User: What is the target?

Model: It is CXADR-like membrane protein isoform X4 from the fish genus Lates, possibly just one domain. The site spans several strands and loops, mixing hydrophobic and charged side chains.

User: The target sequence is: MRHFGRLIWIVIYGISTVSCQVKVEGFISDSVLLPCIYREGPLPDQFNVHWRDKDDKIVLDINNRVQDLTTQDQVFKGRVRSFPDEYKAGNFTVVLEQARQSDSGIYECHVPKVDFQRRVQLTVAGL

The starting nanobody is: EVQLVESGGGLVQPGGSLRLSCAASGFTFRFYIMAWFRQAPGKEREFVAESYTKSYMKYGASVVGRFTMSRDDSKNTVYLQMNSLRAEDTAVYYCAARDIDDSEPPQKYWGQGTLVTVSS

Computed backbone of the complex, before any changes:
Amino acid sequence: MRHFGRLIWIVIYGISTVSCQVKVEGFISDSVLLPCIYREGPLPDQFNVHWRDKDDKIVLDINNRVQDLTTQDQVFKGRVRSFPDEYKAGNFTVVLEQARQSDSGIYECHVPKVDFQRRVQLTVAGL
Amino acid sequence: EVQLVESGGGLVQPGGSLRLSCAASGFTFRFYIMAWFRQAPGKEREFVAESYTKSYMKYGASVVGRFTMSRDDSKNTVYLQMNSLRAEDTAVYYCAARDIDDSEPPQKYWGQGTLVTVSS
Repeated sequence: MRHFGRLIWIVIYGISTVSCQVKVEGFISDSVLLPCIYREGPLPDQFNVHWRDKDDKIVLDINNRVQDLTTQDQVFKGRVRSFPDEYKAGNFTVVLEQARQSDSGIYECHVPKVDFQRRVQLTVAGL
Repeated sequence: EVQLVESGGGLVQPGGSLRLSCAASGFTFRFYIMAWFRQAPGKEREFVAESYTKSYMKYGASVVGRFTMSRDDSKNTVYLQMNSLRAEDTAVYYCAARDIDDSEPPQKYWGQGTLVTVSS
């Protein structure tokens, strides 16, 4: 029953806007890519991007195509890199550096202006 | 229609260097993770390096510090500069590609491979 609204959302918005979960595997102390690419059309002149972890902590905010490190959760400070030259092409992929086993979980990239979401399941294993 | 074409393999002495190239076609290059794998006789394929955009590179532990991957999006080409080569680097080297939105692994596309032999 909690998924009823998601089914209606999928039918109304079409399959091309449905979020897919991407699986990413990494090892402790490694760097991992968390992908988020908007390919469905042009982006507006102004938009925001919100990266959140499994506990809704801020991984990275991109405010009007500029990353905002002041809102980043302390657990991610100094460990998250993005590709600013790629933002206008719709590429909001981030690198999580020095991965920890506690980083494992689902991450969500959200672009509200175009109603776009990307979910990434990260598994960080010990060596 | 997708093609990955490796080149630059050959025979080299220990301590020497080689540069491999992989030219890609048939997909939107900038959305793809490009990678190098290698397979020595009797062994499984081993991850060597991968690149996403010109500013992201990741290396396997056995080659870090000795191999450098680079990427030229304007030529749809990746390179592998192999320095301080050792006998254990002898393998067929494969270029591989996957869309960043695909789950890891397997790689979707593979080249034919180029042989690197490190021998005295």

How do they meet?

Model: With each chain numbered sequentially, the binder's CDR2 covers target Leu33, Phe83 and Val95, while CDR3 reaches target Pro35, Ile37, Arg39 and Arg118. All structures and binding outcomes here are computed, not measured.

User: The first round is Y56M, in CDR2. Binder Tyr56 rests against target Leu33, Phe83 and Val95. Is the variant worth pursuing?

Model: No, it is predicted to bind far worse. No reliable pose emerges, so I can only infer that flexible methionine replaces the broad ring poorly.

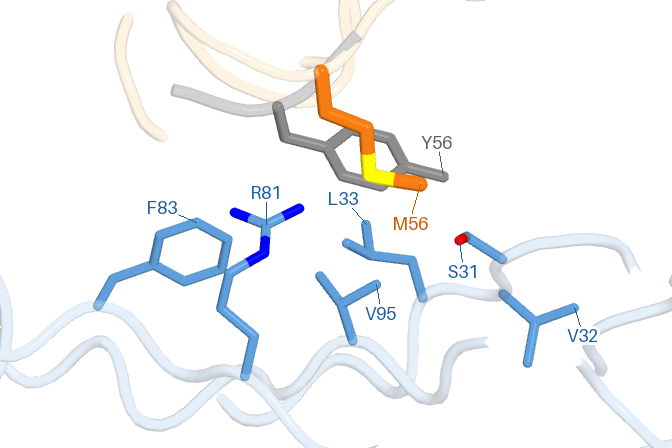
Y56M near target Leu33, Phe83 and Val95, with the old side chain gray, the new one orange and target residues blue. These views use one predicted model apiece and draw its polar contacts as dashes; some don't hold up in repeat predictions, and the text doesn't count them.

User: Binder Arg30, in CDR1, only grazes target Ala89. Should R30K be avoided?

Model: Not necessarily; it is predicted to be neutral. Lysine makes no lasting contact, but there was probably little to lose. The working design keeps arginine.

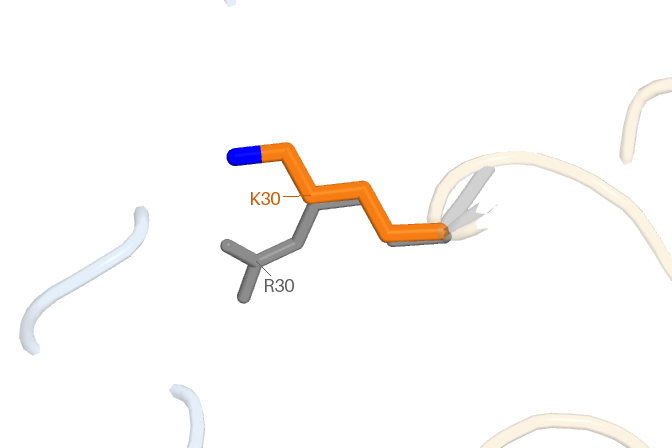
R30K, with the old binder laid onto the new pose.

User: F31L and Y56L come together. Binder Phe31 lies against target Ile37 and Arg39, and Tyr56 against its hydrophobic patch. Is this a worse binder than the working design?

Model: Yes, predicted binding is far worse, with no dependable pose. Losing aromatic surface may be responsible, but neither edit can be blamed alone.

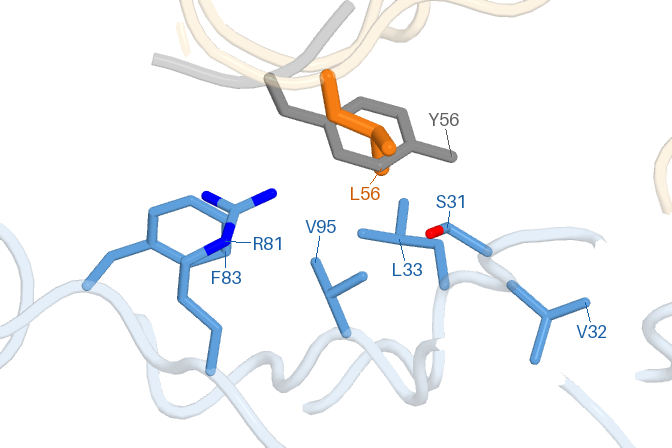
Y56L near target Leu33, Phe83 and Val95.

User: Binder Asp99, in CDR3, forms a salt bridge with target Arg39. Is D99Y likely to make the binder stickier?

Model: No, it is expected to be far less sticky. Its placement becomes uncertain, plausibly because tyrosine removes the charge pairing and adds bulk.

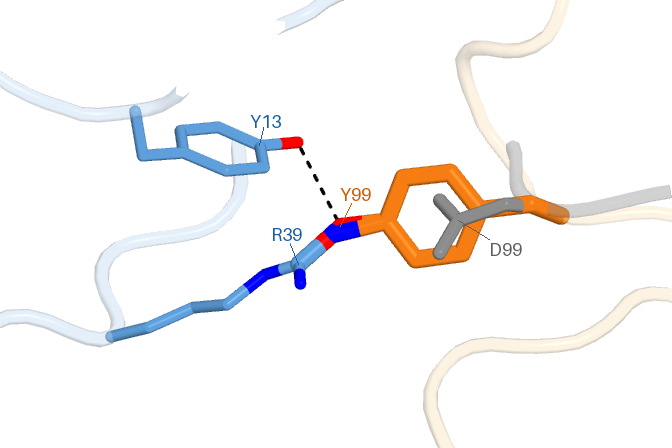
D99Y near target Tyr13 and Arg39.

User: Y56D puts an acid where binder Tyr56 meets target Leu33, Phe83 and Val95. Is it worth pursuing?

Model: No, modelled binding is far weaker, and no clear pose forms. A short, charged side chain probably covers this oily patch badly.

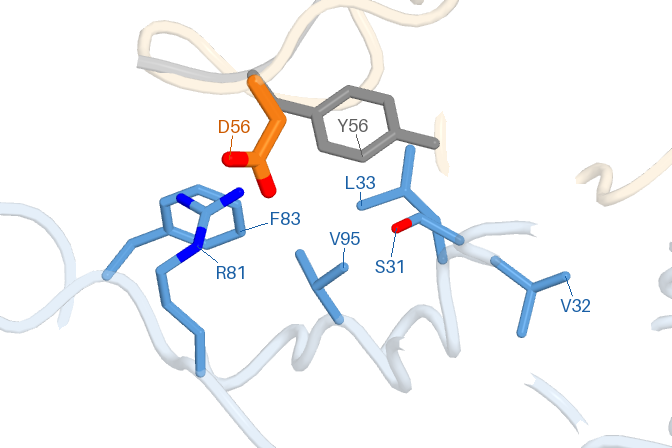
Y56D laid onto the earlier design's pose, near target Leu33, Phe83 and Val95.

User: F31M replaces the binder's CDR1 ring on target Ile37 and Arg39. Should it be avoided?

Model: Not necessarily; predicted binding is about the same. Methionine keeps only the contact with target Ile37, suggesting that this hydrophobic touch suffices. The binder retains Phe31.

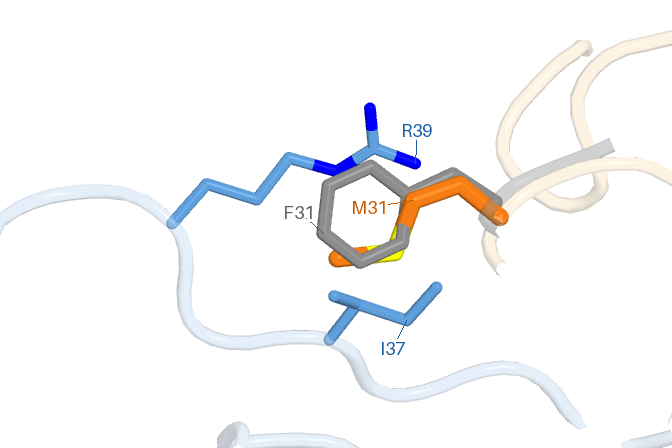
F31M near target Ile37 and Arg39.

User: Binder Asp102, in CDR3, just brushes target Val22. Is the binder worse after D102G?

Model: No, it is predicted to bind about equally. Glycine has no stable contact, the pose shifts, and binder Asp101 takes over from Ile100 against target Ile37. The acid at 102 seems dispensable, but the edit is not kept.

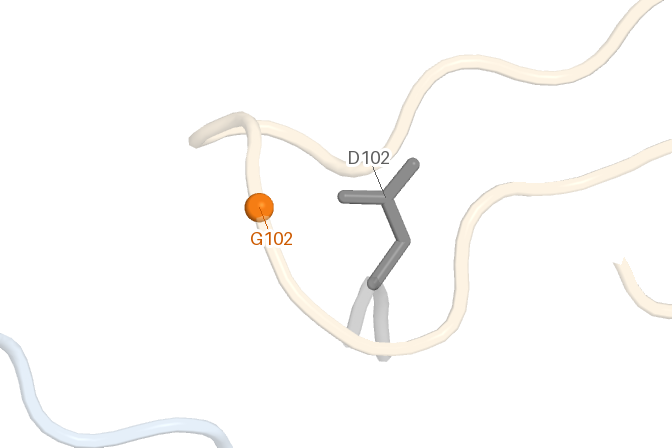
D102G, with the old binder laid onto the new pose.

User: Y52L and T53V both change CDR2. Binder Tyr52 touches target Leu33, Phe83, Asn91 and Thr93, hydrogen bonding to Asn91, while binder Thr53 touches target Glu86. Is the pair likely to be stickier?

Model: Yes, predicted binding improves, and both edits enter the working design. Leu52 keeps those partners except target Asn91, and Val53 adds target Phe83. Binder Arg30 settles on target Ala89, binder Tyr56 trades target Leu33 for Arg81, and binder Lys58 loses its salt bridge to target Asp30. Compact hydrophobic residues may fit better around Phe83, though neither edit is tested alone.

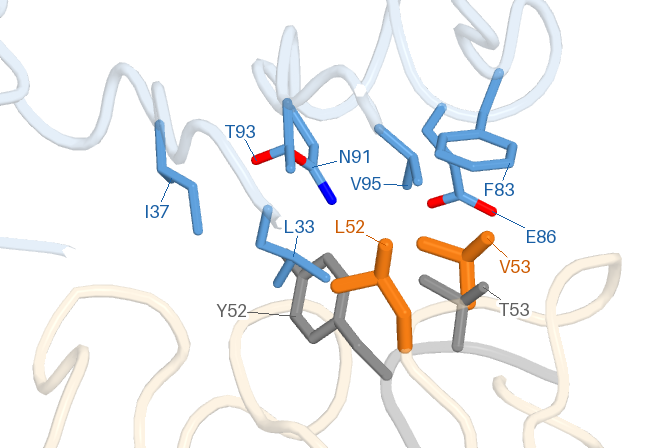
Y52L and T53V near target Leu33, Phe83, Glu86, Asn91 and Thr93.

User: Binder Ile33, in CDR1, lightly touches target Leu33. Is I33R worth pursuing?

Model: No, it is predicted to bind worse. Arginine only skims target Leu33 and Pro35, while binder Leu52 loses target Phe83 and binder Val53 loses target Glu86. A long, charged residue here may unsettle CDR2.

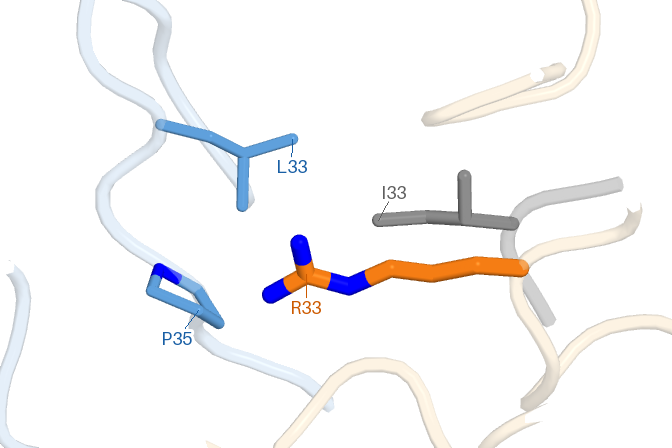
I33R near target Leu33 and Pro35.

User: Binder Asp101, in CDR3, forms salt bridges with target Arg39 and Arg118. Should D101E be avoided?

Model: No, it greatly boosts predicted binding and joins the working design. Glutamate keeps both bridges, lies against target Pro35, Ile37 and Arg118, and hydrogen bonds to the Ile37 backbone. Its extra methylene probably supplies the necessary reach.

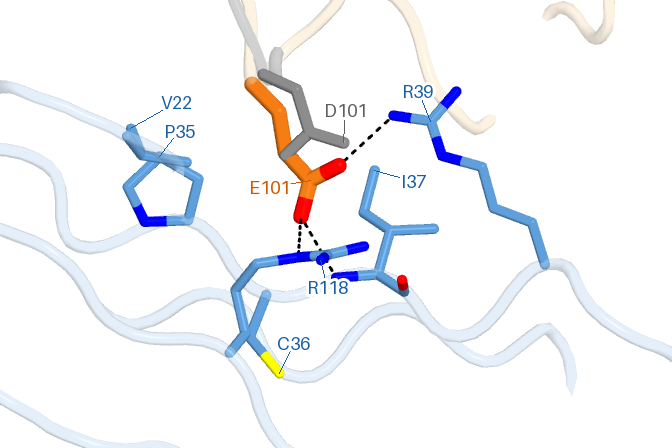
D101E near target Pro35, Ile37, Arg39 and Arg118.

User: This round combines L52F and D99G. Binder Leu52 contacts target Leu33, Phe83 and Thr93, and binder Asp99 pairs with target Arg39. Is the result worse than the working design?

Model: Yes, computed binding is weaker. Phe52 adds target Val95, but Gly99 has no lasting partner. Binder Glu101 loses target Pro35 and its Arg39 bridge, and binder Tyr56 loses target Arg81. Losing both bridges to Arg39 may outweigh the added packing, though the edits' effects cannot be separated.

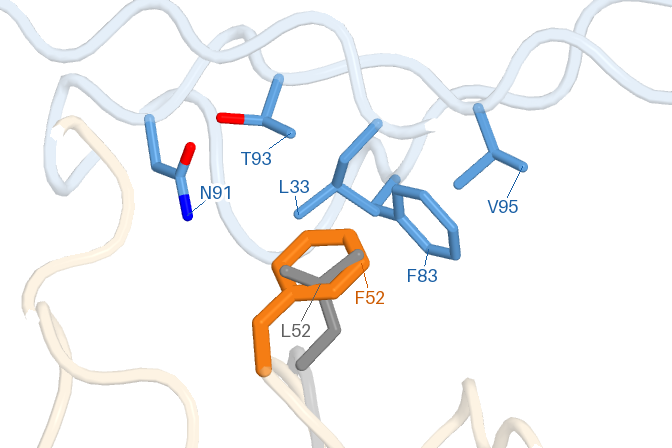
L52F near target Leu33, Phe83, Thr93 and Val95.

User: Binder Ser55, in CDR2, hydrogen bonds through its backbone to target Arg81. Is S55I likely to make the binder stickier?

Model: No, it is expected to be less sticky. Isoleucine reaches target Phe83, but the hydrogen bond disappears, perhaps because the branched side chain displaces the backbone.

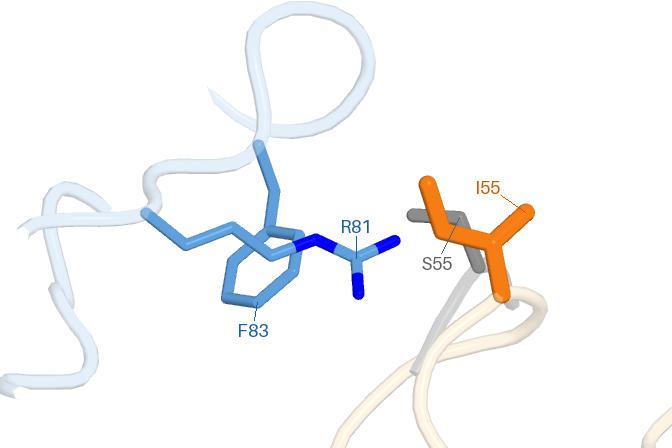
S55I near target Arg81 and Phe83.

User: Binder Arg30 now forms a salt bridge with target Glu86, hydrogen bonds to the target's Asp85 backbone and touches its Ala89. Is R30F worth pursuing?

Model: No, predicted binding is far worse. Phenylalanine meets target Ile37, Glu86, Ala89 and Asn91 but cannot make those polar links. Binder Leu52, Ser55 and Glu101 also lose their holds on target Phe83, Arg81 and Pro35, respectively. Positive charge probably matters here, consistent with lysine being tolerated earlier.

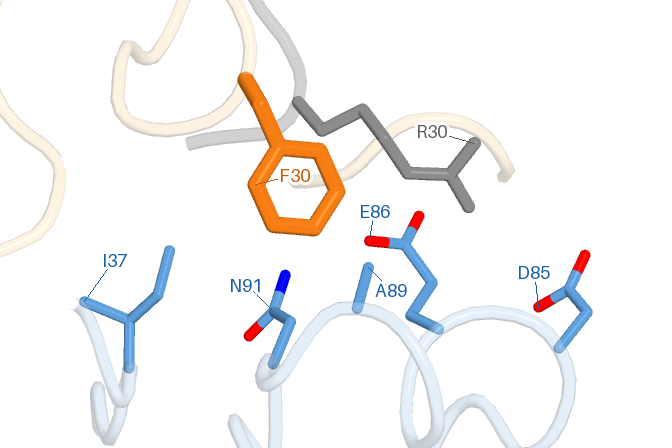
R30F near target Ile37, Asp85, Glu86, Ala89 and Asn91.

User: Binder Ile100, in CDR3, sits on target Pro35, Ile37 and Thr93. Should I100M be avoided?

Model: Not necessarily; the prediction is neutral. Methionine keeps target Ile37 and Thr93 but not Pro35, and binder Leu52 loses target Phe83. Another hydrophobic residue apparently serves, though the working design keeps isoleucine.

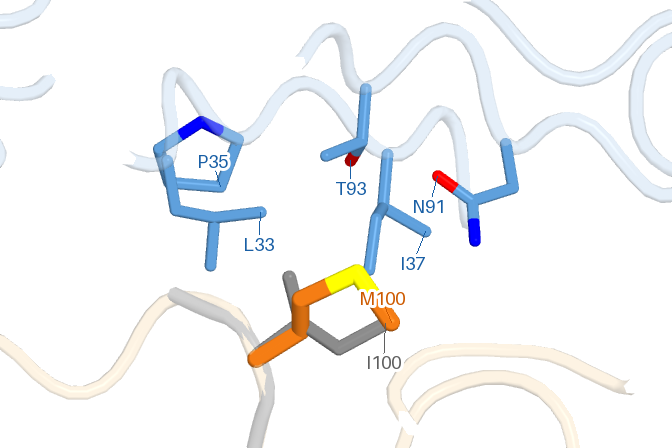
I100M near target Pro35, Ile37 and Thr93.

User: Binder Pro106, in CDR3, has no consistent contact with the target. Is the binder worse after P106G?

Model: No, it is predicted to bind better, and the edit is kept. Glycine has no regular partner either, so contacts do not explain the gain. Added loop flexibility is one possibility.

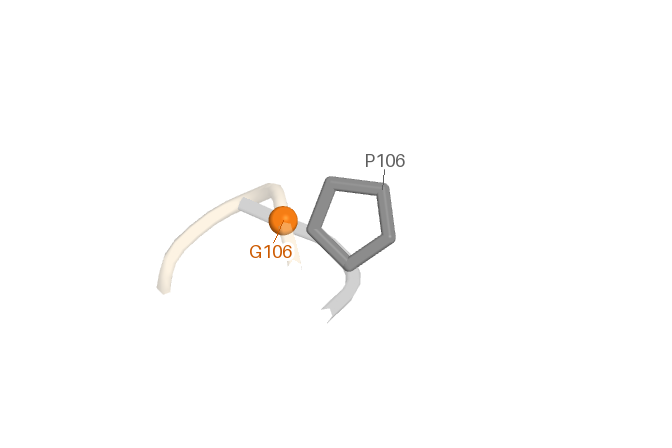
P106G, with no target residue close enough to be drawn.

User: Binder Tyr56 now rests on target Arg81, Phe83 and Val95. Is Y56I likely to make the binder stickier?

Model: No, modelled binding falls sharply. Isoleucine touches the same residues, and binder Ile100 gains target Leu33, but binder Leu52, Val53 and Ser55 lose their links to target Phe83, Glu86 and Arg81, respectively. The ring's shape may seat the whole CDR2 loop.

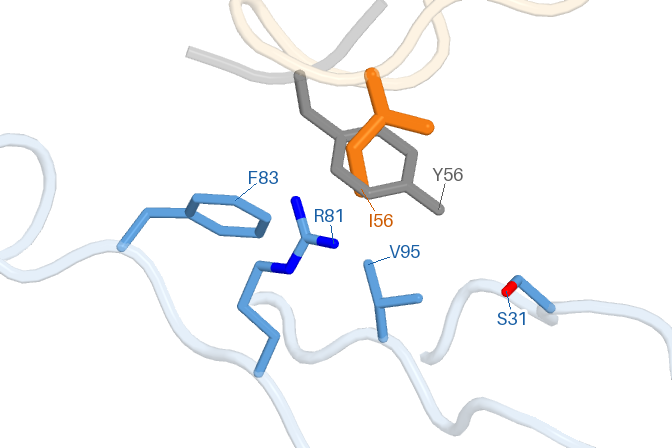
Y56I near target Arg81, Phe83 and Val95.

User: Y56E replaces that same ring on target Arg81, Phe83 and Val95. Is it worth pursuing?

Model: No, it is predicted to bind worse. Glutamate forms a salt bridge with target Arg81 and still touches Phe83, but loses Val95, while binder Ser55 loses its hydrogen bond. The charge pair apparently cannot make up for the ring.

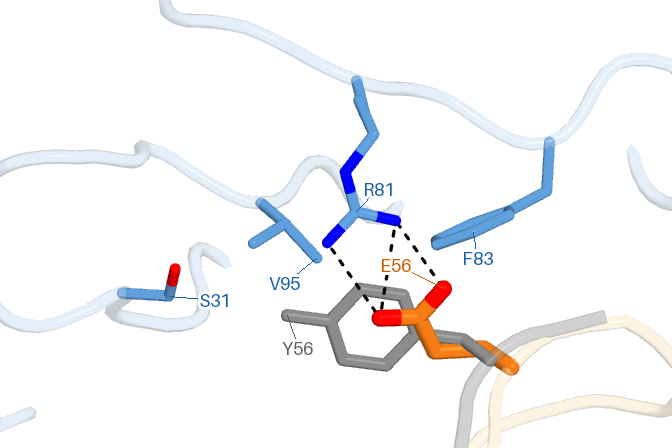
Y56E near target Arg81, Phe83 and Val95.

User: Which design is best overall?

Model: The one carrying Y52L, T53V, D101E and P106G, which is predicted to bind far better than the start, with a confidently modelled interface.

Its sequence is: EVQLVESGGGLVQPGGSLRLSCAASGFTFRFYIMAWFRQAPGKEREFVAESLVKSYMKYGASVVGRFTMSRDDSKNTVYLQMNSLRAEDTAVYYCAARDIEDSEPGQKYWGQGTLVTVSS

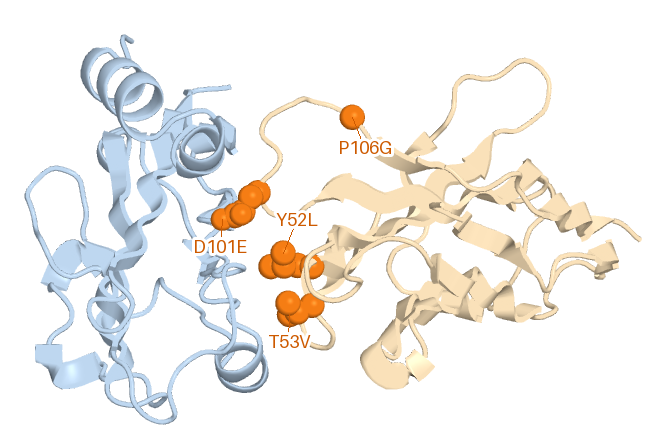
The final complex, with the target pale blue, the binder pale orange and side chains that differ from the start as orange spheres.

User: What does this target want from a binder?

Model: Around target Phe83, the predictions favor binder Tyr56, which no tested replacement matches, together with the compact hydrophobic pair Leu52 and Val53 and a small Ser55. At target Arg39 and Arg118 they favor acids: binder Asp99 pairs with the former, and the longer Glu101 with both. Binder Arg30 supplies a positive charge for target Glu86.

Binder positions 31 and 100 cover target Ile37 with hydrophobic side chains, and each tolerates methionine. Glycine is preferred to proline at binder position 106. The predictions argue against arginine at binder position 33, isoleucine at 55, replacing Tyr56, or trading the charges at 30 and 99 for aromatic bulk.